Engineer: The site on this ArsR family transcriptional regulator from Chloroflexota mixes greasy helical side chains with charged ones. How does a minibinder cover the first kind without burying the second away from water and partners?

The target sequence: MARKTILHRLFSSKARAQLVTALFSDPEREYYMRELARATGQVVGSVQRELDNLEEMNLVVSQRRANAKFYRANRNHYLYQEMKSIVAKTTGADNGVPPVKTP

The starting binder: SEEEFQEFMRELFRFILEIGDKYGLDGREFLALINAFVEIVDMIEDGEEATYETVRRILREAGYDKEDFPEEERREIQYQIERLKERLEAQ

Predicted complex (target, then binder):
Amino acid sequence: MARKTILHRLFSSKARAQLVTALFSDPEREYYMRELARATGQVVGSVQRELDNLEEMNLVVSQRRANAKFYRANRNHYLYQEMKSIVAKTTGADNGVPPVKTP
Amino acid sequence: SEEEFQEFMRELFRFILEIGDKYGLDGREFLALINAFVEIVDMIEDGEEATYETVRRILREAGYDKEDFPEEERREIQYQIERLKERLEAQ
Repeated sequence: MARKTILHRLFSSKARAQLVTALFSDPEREYYMRELARATGQVVGSVQRELDNLEEMNLVVSQRRANAKFYRANRNHYLYQEMKSIVAKTTGADNGVPPVKTP
Repeated sequence: SEEEFQEFMRELFRFILEIGDKYGLDGREFLALINAFVEIVDMIEDGEEATYETVRRILREAGYDKEDFPEEERREIQYQIERLKERLEAQ
């Protein structure tokens, strides 16, 4: 079985890349899952699976407050600075690509 | 070791970022460059030959219609592909 690098794991899925873009665009912000589903235009089940994958890669951390689970970018990830730069370059205010639409 | 592989991955990401900055790639072009390296990982793992020409093909398929990178940069990209192959085979 072929081994998966973090490069492949991050960018082989459009859904995952969209979540990474949202989370690393404002890494200080915490998100509910439904916010991320709206921001990326994805169904909740898909967002849940991708958030589980991102937590496994240590790119996202989650925290429970009261009855809600919040997600944010993991600022301690060894690629944190590189991920911020990648997202900044691919989040296209300067290239004419509109931001991901909020439903 | 895991630490050595992580440092290699950081260096690779930095190299990709440097190209994006040096040649003024927009967000779409830069994403295509990342996707080229993703495809290269797949090709290496499948035992297929991956070279700089692989990167050029993928960029063109994604709509990159600018001039080819300078020869010096093409050699650096080829070098990074070879490093990537060595690291993947070592795991």

Analyst: All structures and binding outcomes here are computed predictions, not measurements. On binder helix 1, Met9, Phe13 and Leu17 cover a patch including the target's Ile6, Leu7, Leu79 and Ile86, while Arg14 and Asp21 pair with target Glu82 and Lys89. On helix 2, Phe30, Ile34 and Val38 extend the coverage to target Thr90, Phe11 and His8.

Engineer: What does I16L+G27A do?

Analyst: The predicted effect is neutral, so the starting design remains the running best. Binder position 16 has no stable target contact with either side chain. On helix 2, Gly27 only grazes target Lys89 and Thr90; alanine's methyl group settles against Thr90, without evident benefit.

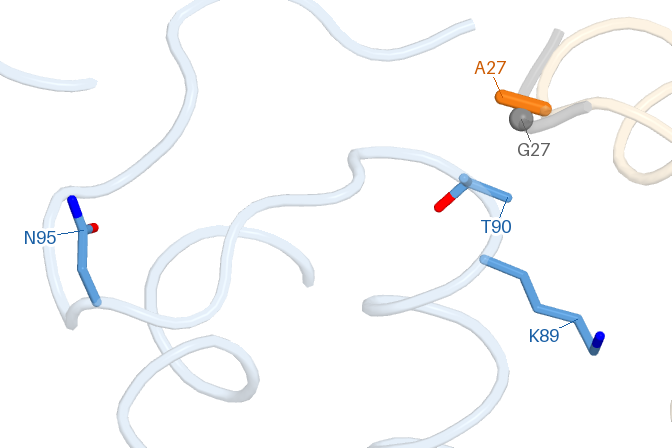
G27A is shown with the old residue in gray, the new in orange, and target Lys89, Thr90 and Asn95 in blue. Here and below, any dashes link polar atoms that lie close in one sampled model; the text goes by what most predictions agree on, which may be fewer bonds.

Engineer: And L17R+D21Q+F37Y?

Analyst: This mutant is expected to be a much weaker binder and is dropped. It has no reliable docked structure, so only the old contacts offer clues. Arginine may bring positive charge to Leu17's place beside target Ile86 and Lys89, just as glutamine removes the charge paired with that lysine. Binder Phe37, skimming target Leu7, changes too, so the blame cannot be assigned.

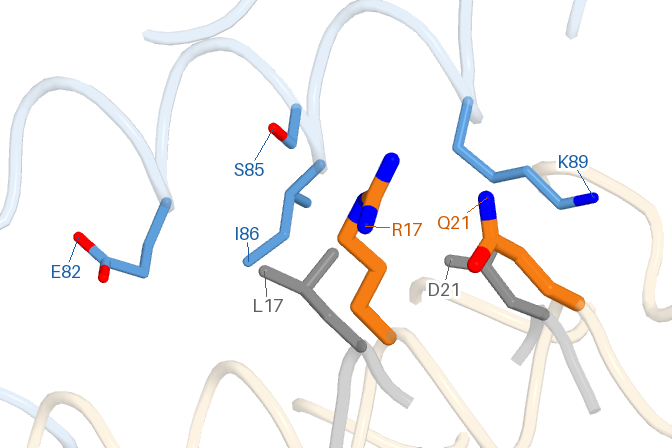
L17R+D21Q is shown with target Glu82, Ser85, Ile86 and Lys89.

Engineer: How does R10W+G27Y fare?

Analyst: The modelled interaction gets far weaker, and neither mutation is kept. Binder Arg10 originally lies against target Leu79 and Glu82, suiting its hydrocarbon stem and charged tip. Large rings there and in place of Gly27 may not fit, though the complex is too uncertain to show their contacts.

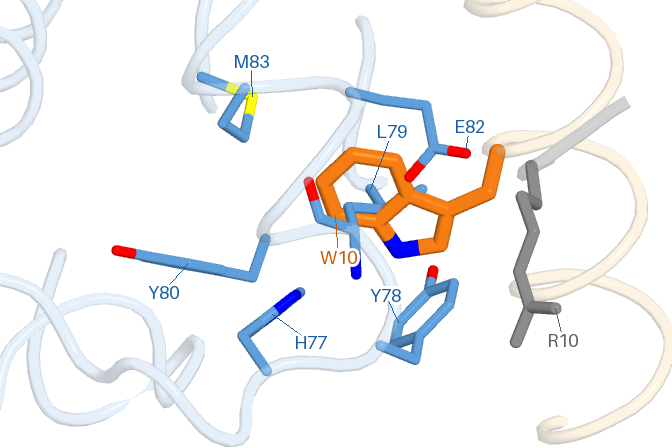
R10W is overlaid on the earlier design's pose, near target Tyr78, Leu79 and Glu82.

Engineer: What about F30D+E45D?

Analyst: The predicted effect is negative, so the running best stands. Binder Phe30 covers target Ile86, Lys89 and Thr90, whereas aspartate offers just a salt bridge to Lys89. Binder Asp45 gains a salt bridge and a backbone hydrogen bond with target Arg3, which Glu45 hardly reaches. The new polar contacts apparently cannot replace the ring's packing.

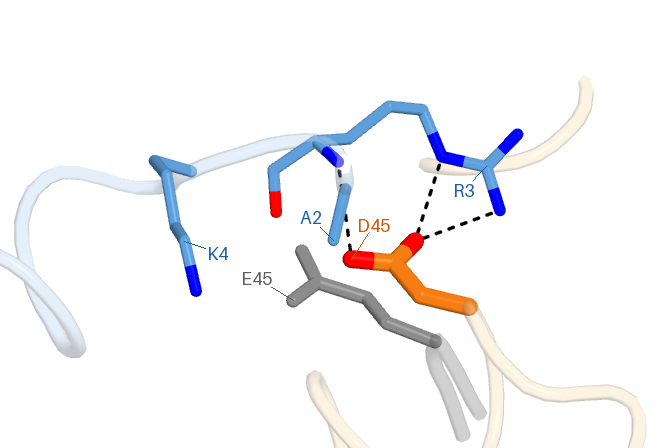
E45D appears beside target Ala2, Arg3 and Lys4.

Engineer: Then F30Y+I34V+E45M?

Analyst: It is expected to be a weaker binder and is set aside. Binder Tyr30 keeps target Lys89 and Thr90 but loses Ile86, perhaps shifting to accommodate its hydroxyl. The smaller Val34 still meets target Phe11, and Met45 rests on target Ala2 and Arg3. Any of these mutations could contribute.

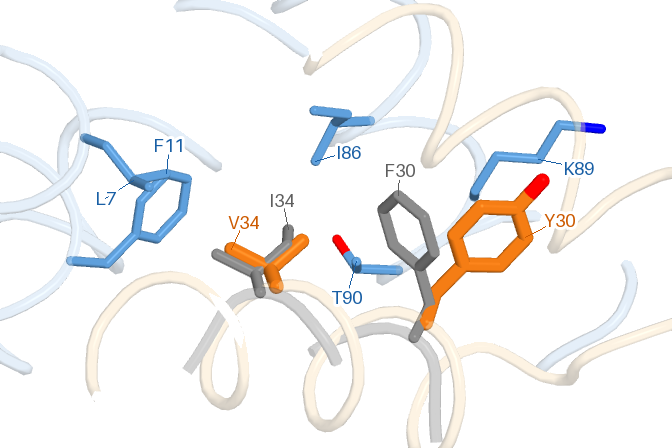
F30Y+I34V is drawn with target Leu7, Phe11, Ile86, Lys89 and Thr90.

Engineer: What happens with G27Q+L31Y+I34V?

Analyst: The modelled interaction gets weaker, so these helix 2 mutations are left behind. Gln27 contacts target Thr90 and hydrogen-bonds to the backbone of target Thr91. Tyr31 and Val34 keep their predecessors' target partners, Thr90 and Phe11. The contacts don't explain the decline, although valine offers less hydrophobic surface than isoleucine.

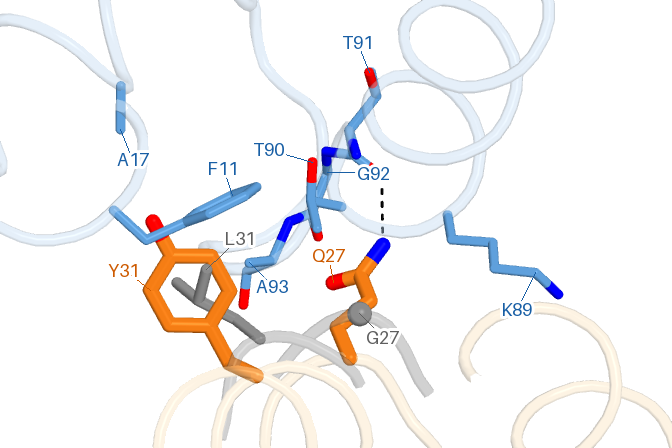
G27Q+L31Y is shown near target Phe11, Lys89, Thr90 and Thr91.

Engineer: And M9R+R10K+E45N?

Analyst: The predicted effect is strongly negative, and the mutant is discarded. No trustworthy binding arrangement emerges. Binder Met9 normally nestles against target Ile6 and Leu7, where a charged arginine would plausibly be costly to bury. Shortening the binder's basic residue 10 and neutralizing Glu45 may also matter.

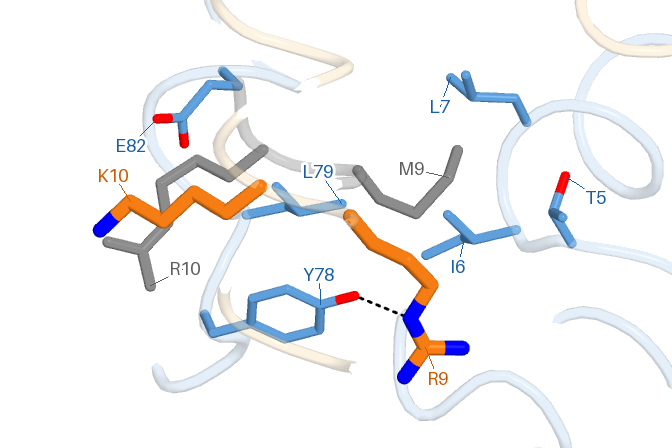
M9R+R10K appears with target Ile6, Leu7, Leu79 and Glu82.

Engineer: How about F5Y+F37V+V38L?

Analyst: The modelled interaction is about the same, and the running best holds. Binder Tyr5 trades packing on target Thr5 for a hydrogen bond to the backbone of target Ile6. Binder Val37 engages target Leu7 more fully, and Leu38 adds target Phe11 to Leu7 and His8. Binder Met9 meanwhile leaves Leu7 for other contacts, so gains and losses may cancel.

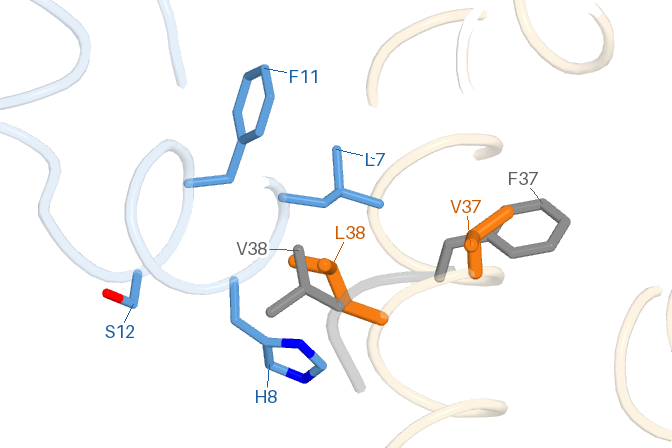
F37V+V38L is drawn beside target Leu7, His8, Phe11 and Ser12.

Engineer: What does G20A+E67G give?

Analyst: Essentially no change in predicted binding, so it isn't adopted. On helix 1, alanine turns Gly20's glancing touch on target Lys89 into packing. Binder position 67 sits in a loop and makes no lasting target contact either way.

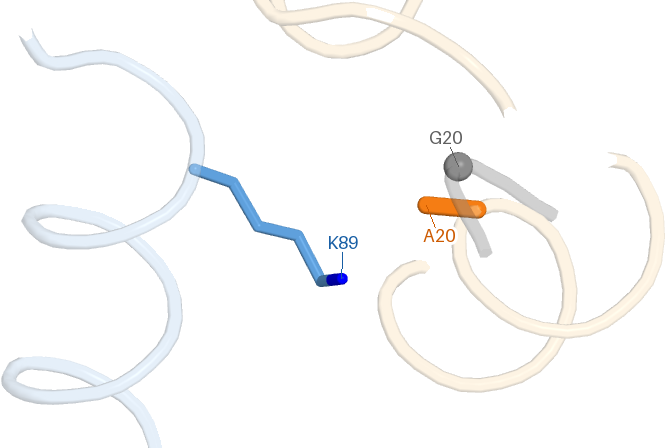
G20A is shown next to target Lys89.

Engineer: And F5M+R60K?

Analyst: This mutant is expected to be a stronger binder and becomes the running best. On helix 1, Phe5 leans on target Thr5, but the more flexible Met5 has no steady partner, and binder Met9 shifts from target Leu7 to Thr5. Position 60, on helix 3, has no persistent target contact before or after. The contacts don't clearly explain the gain or say which mutation supplies it.

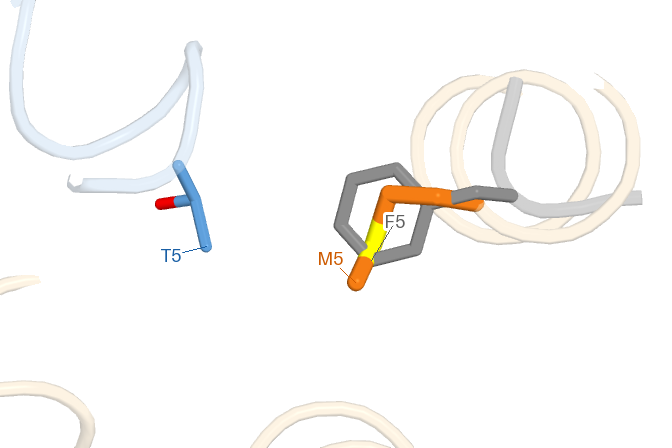
F5M appears with target Thr5.

Engineer: On that background, what about E18D+L31K+V41S?

Analyst: The modelled interaction gets stronger, and all three join the running best. Binder Lys31 lies against target Thr90 as leucine does; its hydrocarbon stem may preserve packing while its charged tip suits the nearby water. Binder residue 18 stays out of steady contact, and residue 41 only brushes the target as valine or serine. Elsewhere, binder Glu45 gains packing on target Lys4, and binder Gln91 a hydrogen bond to the backbone of target Arg3. No single mutation can take the credit.

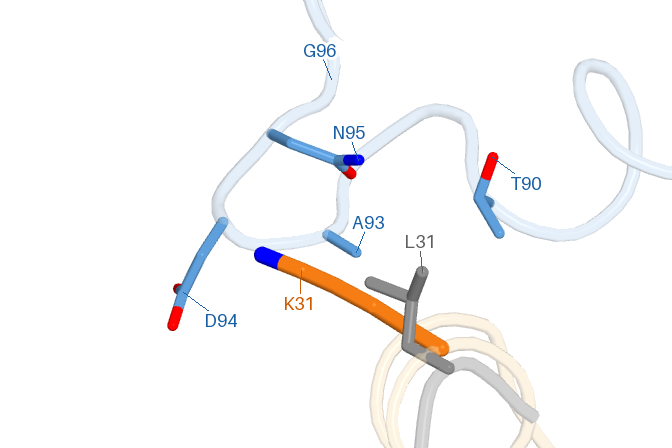
L31K is shown with target Thr90, Ala93, Asp94 and Asn95.

Engineer: What comes of F13Y+I34L+F37Y?

Analyst: It is expected to be a far weaker binder and is not kept. In the running best, Phe13 sits among the target's Leu7, Leu10, Phe11, Leu79, Glu82, Met83 and Ile86. Tyr13 hydrogen-bonds to the Leu7 backbone but loses Leu10, Phe11, Met83 and Ile86, suggesting that this greasy pocket accepts a hydroxyl poorly. Binder Leu34 retains target Phe11, while Tyr37 loses a faint touch on target Leu7; both may share responsibility.

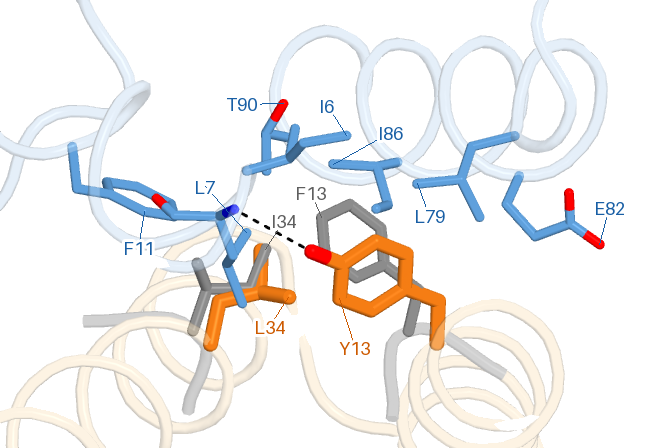
F13Y+I34L is drawn among target Leu7, Phe11, Leu79, Glu82 and Ile86.

Engineer: And L17Y+R28I+K31I?

Analyst: The predicted effect is negative, leaving the running best unchanged. Binder Tyr17 keeps target Ser85 and Lys89 but loses leucine's contacts with Glu82 and Ile86, possibly because the ring is too bulky. On helix 2, Ile28 gives up arginine's marginal contact with target Ala93, and Ile31 still meets target Thr90. Both remove a positive charge.

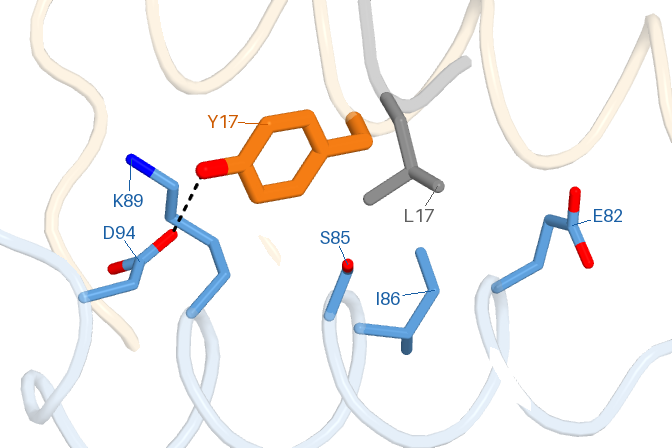
L17Y appears beside target Glu82, Ser85, Ile86 and Lys89.

Engineer: How does Q6M+F30Y compare?

Analyst: The modelled interaction gets weaker, so it is dropped. Binder Met6 spreads beyond glutamine's target partner, Tyr78, to His77 and Leu79. However, Tyr30 loses target Ile86 and Thr90. Binder Phe13 also loses Ile86, though binder Ile34 picks it up, and binder Leu17 leaves target Glu82 and Lys89. Extra contact at the edge seemingly cannot offset disturbed central packing.

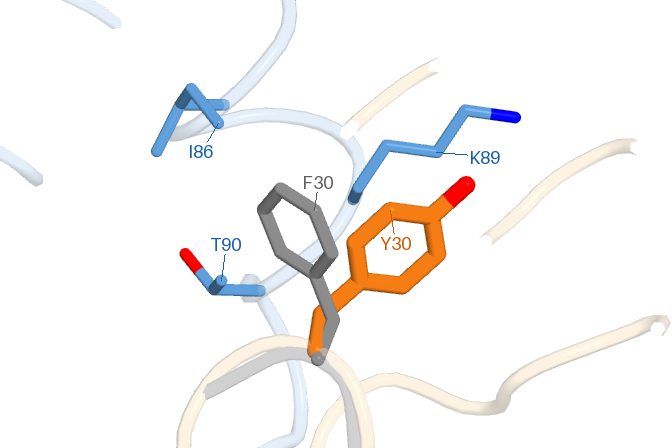
F30Y is shown with target Ile86, Lys89 and Thr90.

Engineer: What about K31R+Q91M?

Analyst: It is expected to bind about equally well, and the running best stays. Binder Arg31 preserves the charge but loosens contact with target Thr90. At the binder's tail, Met91 replaces a hydrogen bond to the backbone of target Arg3 with packing on that residue, suggesting that the bond is dispensable.

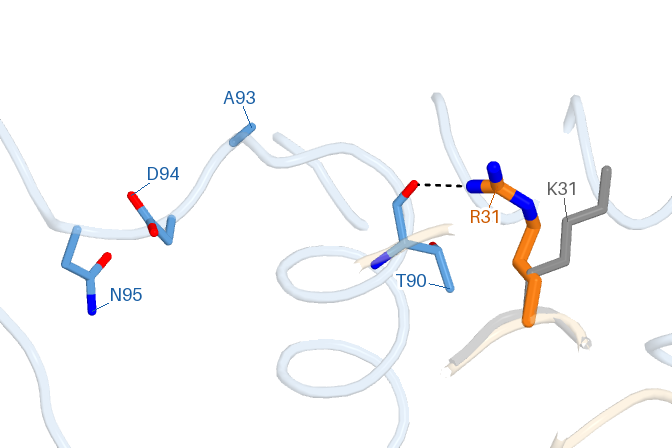
K31R is drawn near target Thr90, Ala93, Asp94 and Asn95.

Engineer: And L17A+G27P+L88R?

Analyst: The predicted effect is roughly neutral, so nothing is carried forward. Binder Ala17 retains only target Lys89, while Pro27 gains packing on target Thr90. On helix 4, Arg88 loses leucine's contact with target Thr5, and binder Asp21 ends up near the like-charged target Asp94. Either Leu17's broad packing is not essential, or another change compensates.

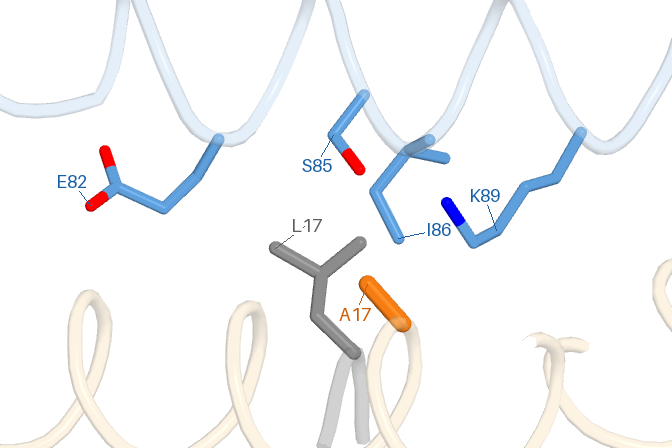
L17A appears with target Glu82, Ser85, Ile86 and Lys89.

Engineer: Which design comes out best overall?

Analyst: The one carrying F5M+E18D+L31K+V41S+R60K, which is expected to be a stronger binder than the start: SEEEMQEFMRELFRFILDIGDKYGLDGREFKALINAFVEISDMIEDGEEATYETVRRILKEAGYDKEDFPEEERREIQYQIERLKERLEAQ

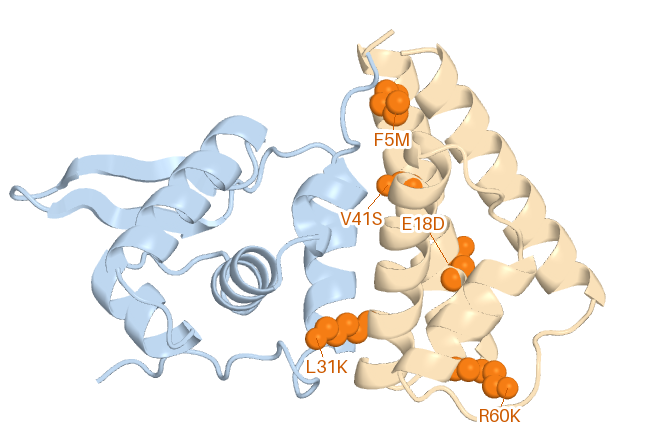
The whole final complex shows the target in pale blue and the binder in pale orange, with side chains that differ from the start as orange spheres.

Engineer: So what does this target want from a binder?

Analyst: The predictions favor a nonpolar center: binder Phe13 in the pocket around target Leu7, Phe11 and Ile86, Phe30 over target Ile86 and Thr90, and Met9, Ile34 and Val38 alongside. Around it they favor complementary charges, with binder Arg14 facing target Glu82, Asp21 facing target Lys89, and Asp42 and Glu45 facing target Lys4. Lysine or arginine appears to suit binder position 31, leucine or alanine position 17, and a compact residue position 27.

Because the mutations come in groups, the warnings are inferences. The predictions disfavor binders with charge at 9, 17 or 30, tyrosine at 13, 17, 30 or 37, or a large side chain at 27. They favor keeping the hydrophobic center intact over trading its packing for a new hydrogen bond or salt bridge.